The surface that this nanobody covered on its target, a Mor transcription activator domain-containing protein, was mostly helical: one face of a helix with exposed leucine and tyrosine among polar side chains, and beside it the end of another helix running into a loop. All structures and outcomes described here were computed rather than measured, and real binding may differ.

The target sequence: MSYIRAEEVLPQKLLEEIQQYVHGKAIYIPVSEKQEWGSRTDAKGYYQRRNLTIYTEYCNGYTSNELVKKYALSEKSIQRIIRTVKNGVSDNAN

The starting nanobody: DVQLVESGGGLVQPGGSLRLSCAASESIASILNMAWYRQGPGEQRELVAVILNDGIAAYADSVKGRFTISRDNAKNMVYLLMSNLRPEDTAVYYCNRLNGEPWGQGTQVTVSS

Computed backbone of the complex, before any changes:
């Protein structure tokens, strides 16, 4: 439960470049040497907060196209993020 | 279903503060996303803030930096601390799980100069 979906955090162009070398596998990306201590402690929370923000903006009138441009993510990733946040409540109802 | 009772609304001057409370009839600890919505006169209901069960929160652009959502799972409470209130914040405020039903009665917030 500690993996992050690459298509939800990386620009689509960069993801396509990575796929030239590896695809369909989990990979470890080492921590940067110049990382500030405080900002590293909530990295998972940072992406969760971004995804909640994307969902909130969508509900309040941002179009998928606007979100694609703002976050530099594919439309498929934006739609998956929206669905995942929305269904996070619904998944527990099964 | 979970019953939700909003309270803490009132009449306040611009620049003022209010703290809204949301009391749930059942445990909210297992509910991943709790949210505050608002609906102004003649407006559609707007998602104002959302909070995960671990405390991660997000906000509408119109309230960022002024509103803070929080939750107390042990007390089955969700809160909205509103600061630096403006006339455009005037609305009935509702608490719910994200995309949940039914809706409570809400609590009226009126910001008037």
């Amino acid at each position: 439960m500690s993996y992050i979906r690459a298509e939800e955090v990386l620009p689509q162009k960069l993801l396509e470049e990575i796929q030239q070398y590896v695809h369909g596998k989990a990979i470890y990306i080492p921590v940067s040497e110049k990382q500030e201590w405080g900002s590293r402690t909530d990295a998972k929370g940072y992406y969760q907060r971004r995804n909640l923000t994307i969902y909130t903006e969508y509900c309040n009138g941002y179009t998928s196209n606007e979100l694609v441009k703002k976050y530099a993510l594919s439309e498929k990733s934006i739609q998956r993020i929206i669905r995942t946040v929305k269904n996070g409540v619904s998944d527990n109802a099964n | 279903d979970v019953q939700l009772v909003e309270s803490g609304g009132g009449l306040v001057q611009p620049g003022g503060s209010l703290r809204l409370s949301c009391a749930a009839s059942e445990s909210i600890a297992s509910i991943l996303n709790m949210a505050w919505y608002r609906q102004g006169p003649g407006e559609q209901r707007e998602l104002v803030a959302v909070i995960l069960n671990d405390g991660i929160a997000a906000y509408a652009d119109s309230v960022k930096g002024r509103f803070t959502i929080s939750r107390d799972n042990a007390k089955n409470m969700v809160y909205l601390l509103m600061s630096n209130l403006r006339p455009e914040d005037t609305a009935v405020y509702y608490c719910n799980r994200l995309n949940g039903e039914p809706w409570g009665q809400g609590t009226q917030v009126t910001v008037s100069s």

Residues are numbered sequentially along each chain, not by an antibody scheme. At the start, the binder's framework residue L47 lay against target Y55, T56 and C59, with a backbone hydrogen bond to N60. In CDR2, binder V50, L52, I56 and A58 covered the helix around the target's own L52. Binder L32 and N33 in CDR1 met target G88 and V85, while L98 and N99 in CDR3 met target Y55. Each variant was made from the best design so far, called the parent sequence.

The first edit was L to M at position 98, in CDR3. Binding-wise, the variant was predicted to be essentially unchanged. Methionine, similarly hydrophobic but longer, kept the contact with target Y55 and reached V89, while binder N99 lost its hydrogen bond to Y55. Gain and loss may have cancelled, and leucine stayed.

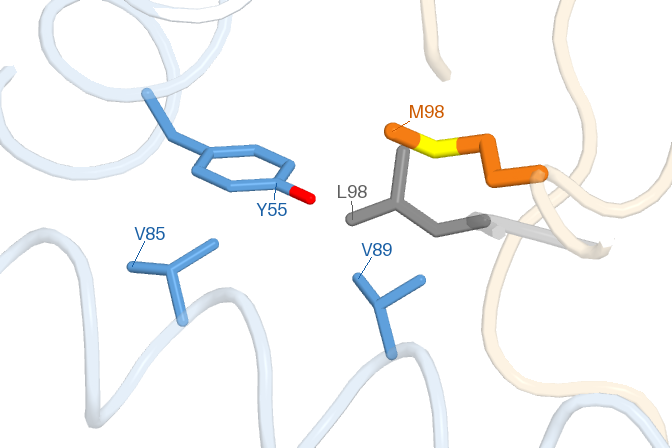
L to M at position 98, with the old side chain in gray, the new one in orange, and target Y55, V85 and V89 in blue. These views use one predicted model apiece and draw its polar contacts as dashes; the discussion ignores those that don't recur across predictions.

The next variant combined L to R at position 52 and I to T at position 56, in CDR2, with N to F at position 99, in CDR3. It was a large predicted regression from the parent sequence. The old CDR2 residues had covered target G45, Q48, R49 and L52, and N99 had hydrogen-bonded to target Y55. The variant could not be placed reliably, so its contacts were unknown and no single edit could be blamed.

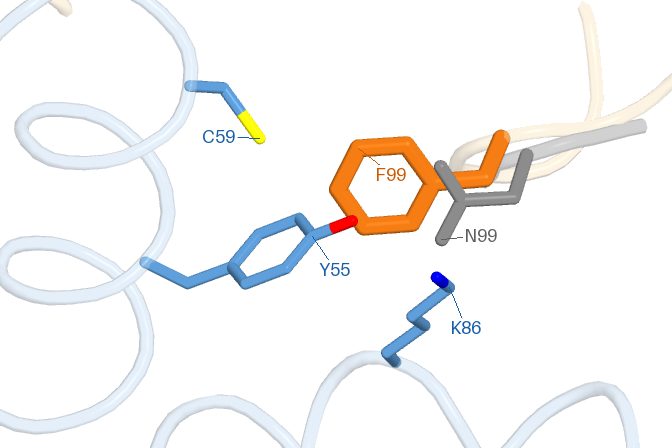
N to F at position 99, with the variant laid onto the earlier design's pose beside target Y55, C59 and K86.

In terms of predicted binding, L to R at position 32, in CDR1, left the binder on par with the parent sequence. Leucine had rested on target G88, whereas arginine lay against A93. Elsewhere the binder gained contacts with target V89 and a salt bridge from its D61 to target K70, but gave up packing on Y55 and Q48. The rearrangement brought no evident benefit and was not kept.

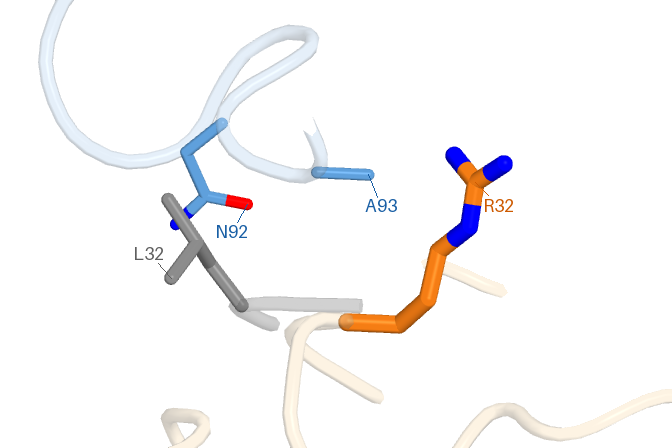
L to R at position 32, with the old binder laid onto the new pose near target N92 and A93.

Binding-wise, the variant with L to V at position 32 was modelled as about the same. The shorter valine only grazed target G88, which suggested that leucine's packing there contributed little.

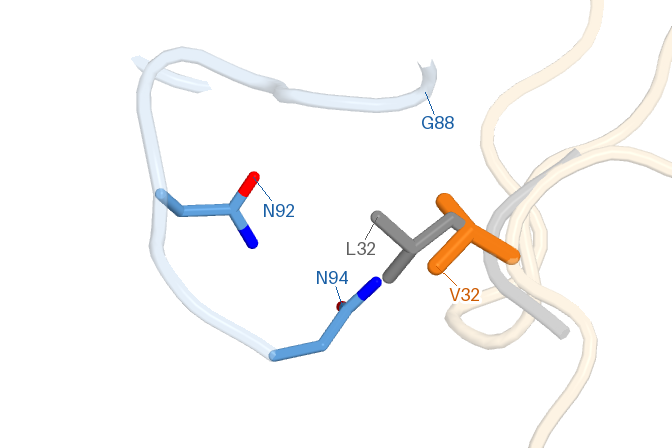
L to V at position 32, near target G88, N92 and N94.

The edit S to A at position 30, also in CDR1, registered no real change from the parent sequence in predicted binding. Neither residue made lasting contact with the target, so removing the hydroxyl apparently cost the interface nothing.

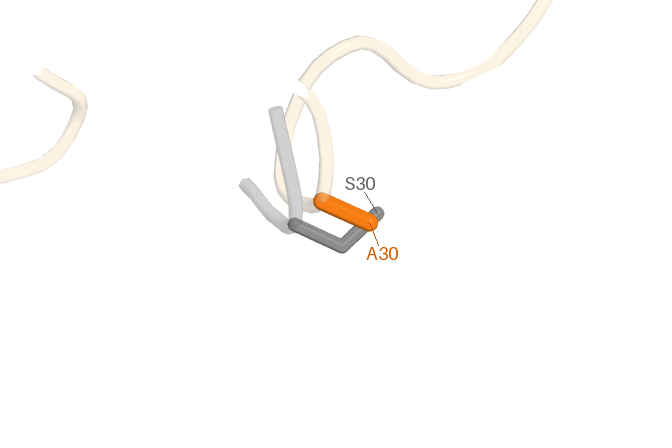
S to A at position 30, with no target residue close enough to be drawn.

As for S to K at position 30, the binder was expected to hold the target about as well as the parent sequence did. Even the long, positively charged lysine found no steady partner, and serine remained.

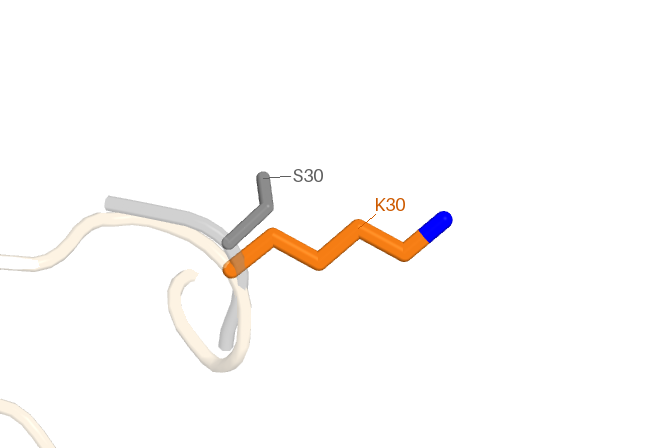
S to K at position 30, with no target residue near enough to show.

Another variant joined S to A at position 30 with L to I at position 52 and I to L at position 56. Binding-wise, it was predicted to be impaired. The parent's CDR2 had packed along the target helix, but no dependable pose emerged for the variant. Since the edit at position 30 had been neutral alone, suspicion fell on the CDR2 pair, where side-chain branching changed although size did not.

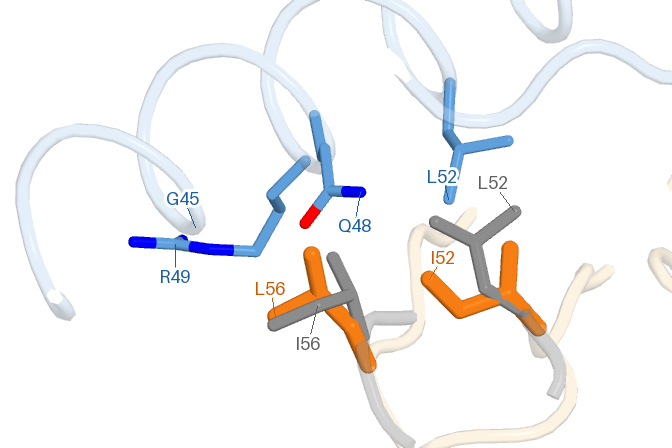
I to L at position 56 and L to I at position 52, beside target G45, Q48, R49 and L52.

The edit D to R at position 54, in CDR2, amounted to no predicted change from the parent sequence. Aspartate had only brushed target Q48, and arginine brought its positive charge near target K44. That pairing carried no apparent penalty, perhaps because both flexible side chains could turn toward solvent. Aspartate was retained.

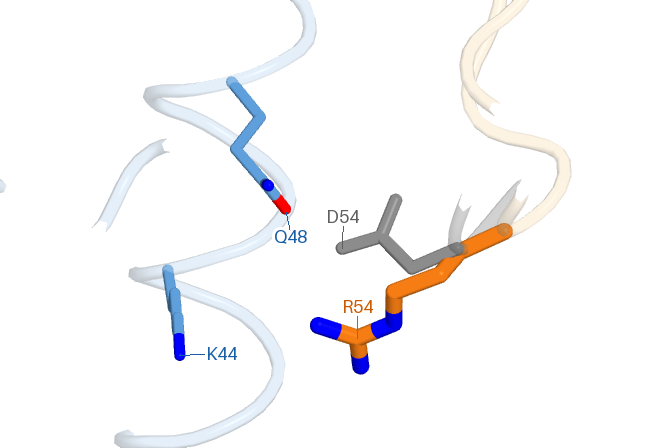
D to R at position 54, near target K44 and Q48.

In terms of binding the target, L to N at position 52 was predicted to make the binder far superior to the parent sequence. Leucine had packed against target Q48 and L52. Asparagine touched target L52 but no longer Q48, which now formed a hydrogen bond with binder D54. A plausible reading was that a compact polar residue suited this boundary between hydrophobic and polar surface, leaving the glutamine free to find a partner. The edit was carried forward.

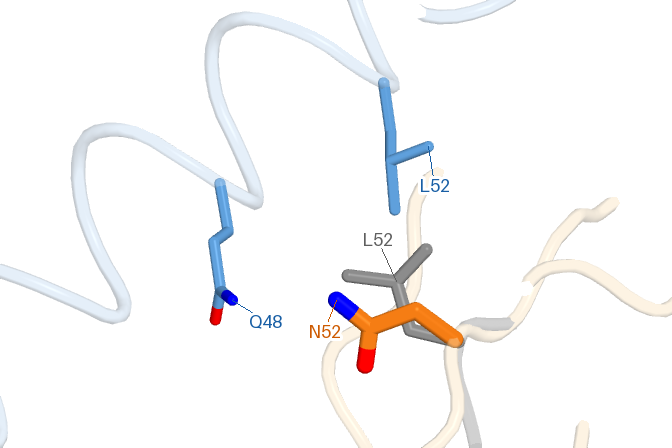
L to N at binder position 52, beside target Q48 and L52.

On that new parent sequence, N to A at position 99 registered as a predicted improvement. Asparagine had hydrogen-bonded to target Y55 and the backbone of K86. Alanine simply packed against K86, and binder N33 regained a hydrogen bond to the backbone of target V85 that had been present at the start. Polar groups must shed water to pair at an interface, so the lost bonds may have been worth less than a snug fit. Alanine was kept.

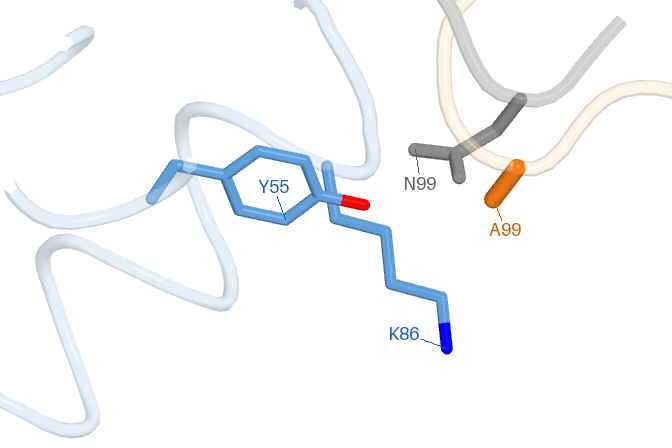
N to A at position 99, beside target Y55 and K86.

Next came L to P at position 32, I to L at position 56 and L to Q at position 98, one in each CDR. Binding-wise, the variant was computed to be severely impaired. Proline still met target G88, but L56 lost isoleucine's packing on target R49. Glutamine kept target Y55 and V85 and added K86, which binder A99 ceased to touch. Poorer coverage of R49, or a polar amide on a hydrophobic patch, might have been responsible, but the edits were not separated.

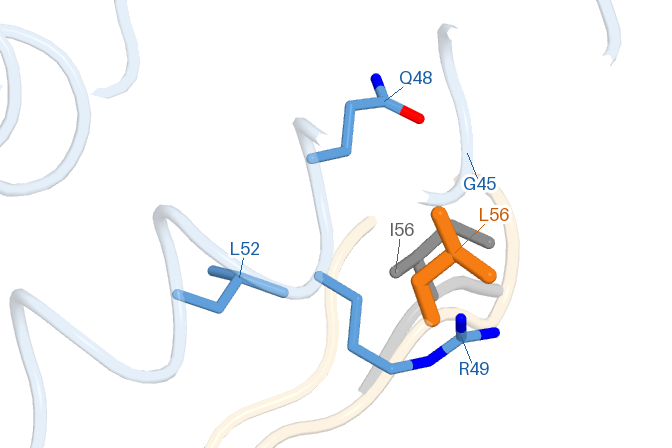
I to L at position 56, beside target G45, Q48, R49 and L52.

The combination of L to A at position 32, V to I at position 50 and L to P at position 98 was a predicted improvement on the parent sequence. Alanine preserved the contact with target G88. Isoleucine, a carbon larger than valine, extended this CDR2 position from target L52 to Y55, and proline added target K86 to Y55 and V85 without displacing binder A99. Fuller hydrophobic packing was a reasonable explanation, though the credit belonged to the set. All three edits entered the parent sequence.

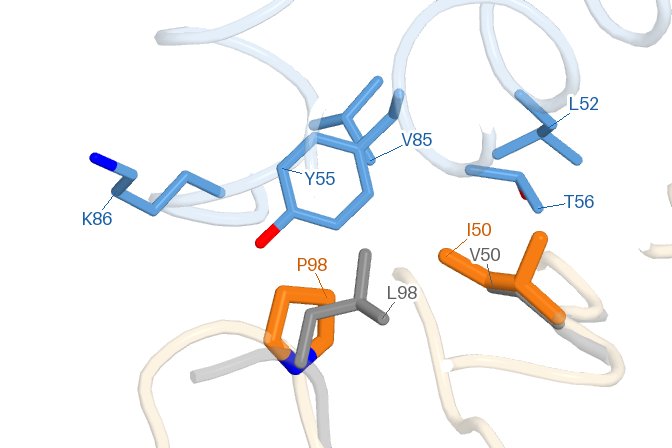
L to P at position 98 and V to I at position 50, among target L52, Y55, T56, V85 and K86.

In terms of modelled binding, I to F at position 50 made the binder far inferior to the parent sequence. Phenylalanine retained target L52 and Y55 and reached V85, and binder D61 no longer sat near the like charge of target E57. These contacts did not explain the loss. The rigid ring may have been too bulky for a space that accepted valine and isoleucine.

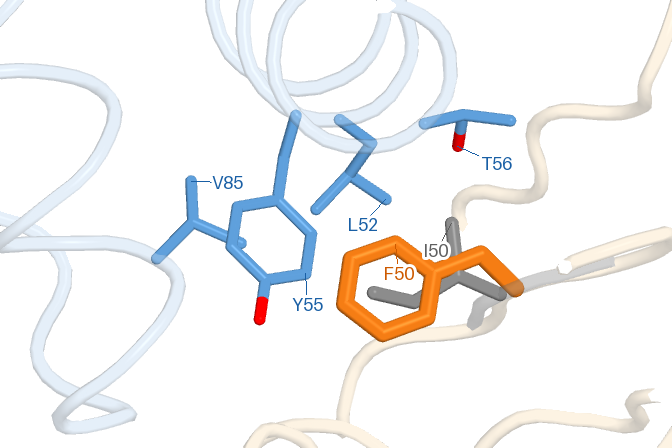
I to F at position 50, among target L52, Y55, T56 and V85.

Binding-wise, the variant with A to D at position 57, in CDR2, was predicted to be unchanged. The backbone hydrogen bond to target R49 persisted, and the new carboxylate added a salt bridge to the same arginine. Salt bridges often barely repay the cost of taking their charges out of water, as may have happened here. Alanine stayed.

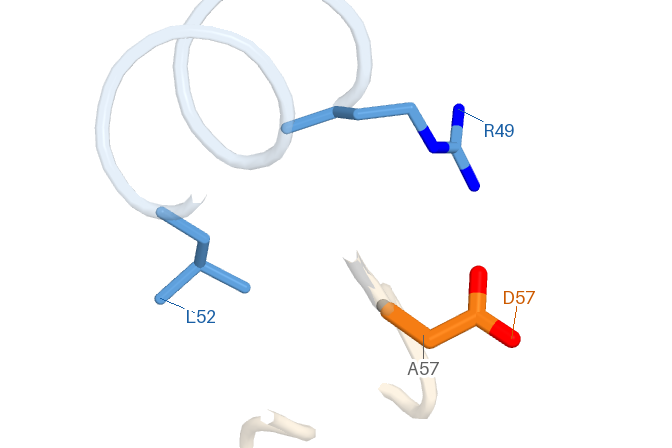
A to D at position 57, near target R49 and L52.

The neighbouring edit, A to S at position 58, brought no appreciable change from the parent sequence in computed binding. Serine kept alanine's packing against target L52 and T53 and hydrogen-bonded to T53, while binder D61 was no longer close to target E57. Either small residue seemed to fit, and the edit was not adopted.

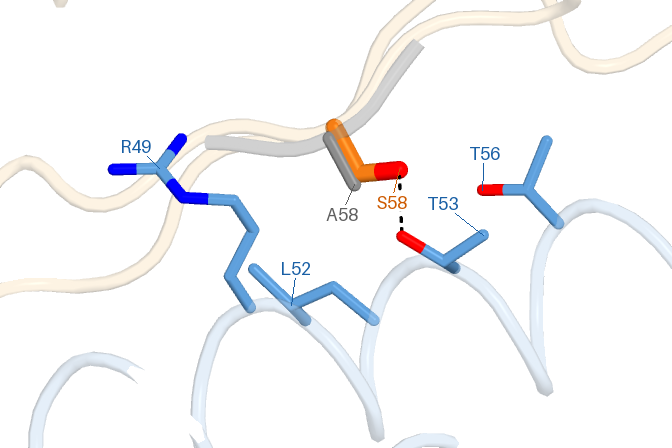
A to S at position 58, near target R49, L52, T53 and T56.

For binding the target, P to Y at position 98 was expected to leave the binder much weaker than the parent sequence. Proline had nestled against target Y55, V85 and K86, whereas the tyrosine variant had no trustworthy placement. Leucine and methionine had both been accommodated in earlier designs, so aromatic bulk seemed a likelier cause than the loss of proline's rigidity alone.

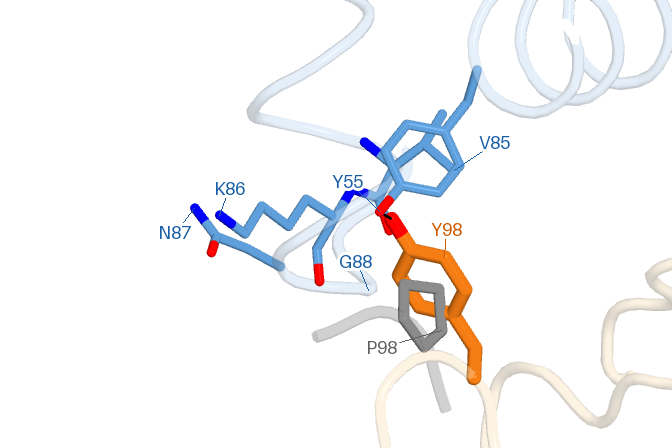
P to Y at position 98, with target Y55, V85, K86, N87 and G88.

A further variant carried N to W at position 33, I to M at position 50 and N to L at position 52. It was a predicted regression from the parent sequence. Tryptophan kept a hydrogen bond to the backbone of target V85, and methionine still covered target L52 and Y55, but binder P98 lost its hold on Y55 and K86. The restored leucine again packed against target Q48, and binder D54 lost its hydrogen bond there. This agreed with the earlier reading of position 52 without isolating it as the cause.

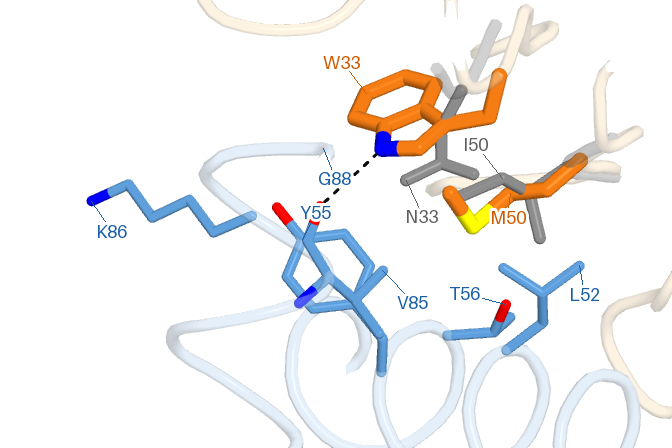
I to M at position 50 and N to W at position 33, with target L52, Y55, T56, V85, K86 and G88.

The best design overall therefore carried A32, I50, N52, P98 and A99. It was predicted to bind far better than the starting nanobody, and its interface was modelled with confidence.

Its sequence: DVQLVESGGGLVQPGGSLRLSCAASESIASIANMAWYRQGPGEQRELVAIINNDGIAAYADSVKGRFTISRDNAKNMVYLLMSNLRPEDTAVYYCNRPAGEPWGQGTQVTVSS

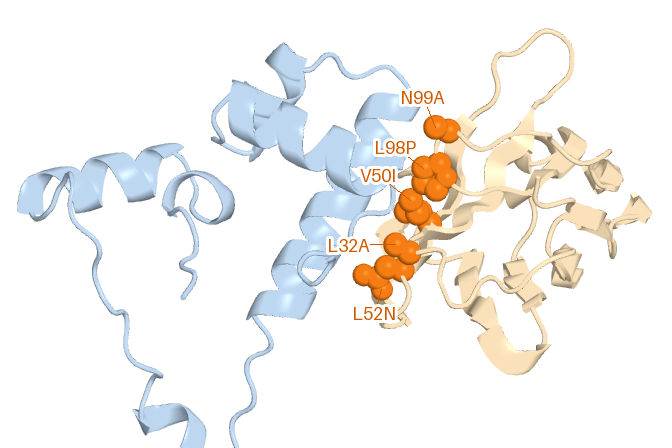
The whole final complex, with the target in pale blue, the binder in pale orange and the side chains that differ from the start as orange spheres.

Against this target, the predictions favored moderately sized hydrophobic side chains over target L52, Y55 and V85. Binder L47, I50 and P98 supplied them, although L47 was never varied and the other two arrived together with A32. Along the helix, binder I56 covered target G45, Q48 and R49, and every variant that replaced it fared worse, always in company with other edits. A small residue sufficed at binder position 58, and binder N33 held the backbone of target V85. The clearest individual preferences were for compact, polar asparagine at binder position 52, with D54 hydrogen-bonding to target Q48, and for small alanine at position 99, against target K86.

The predictions disfavored aromatic rings at binder positions 50 and 98, and were largely indifferent to the single edits tried at positions 30 and 32. Extra salt bridges or hydrogen bonds did not by themselves ensure better predicted binding, and a close, uncrowded fit appeared to matter more.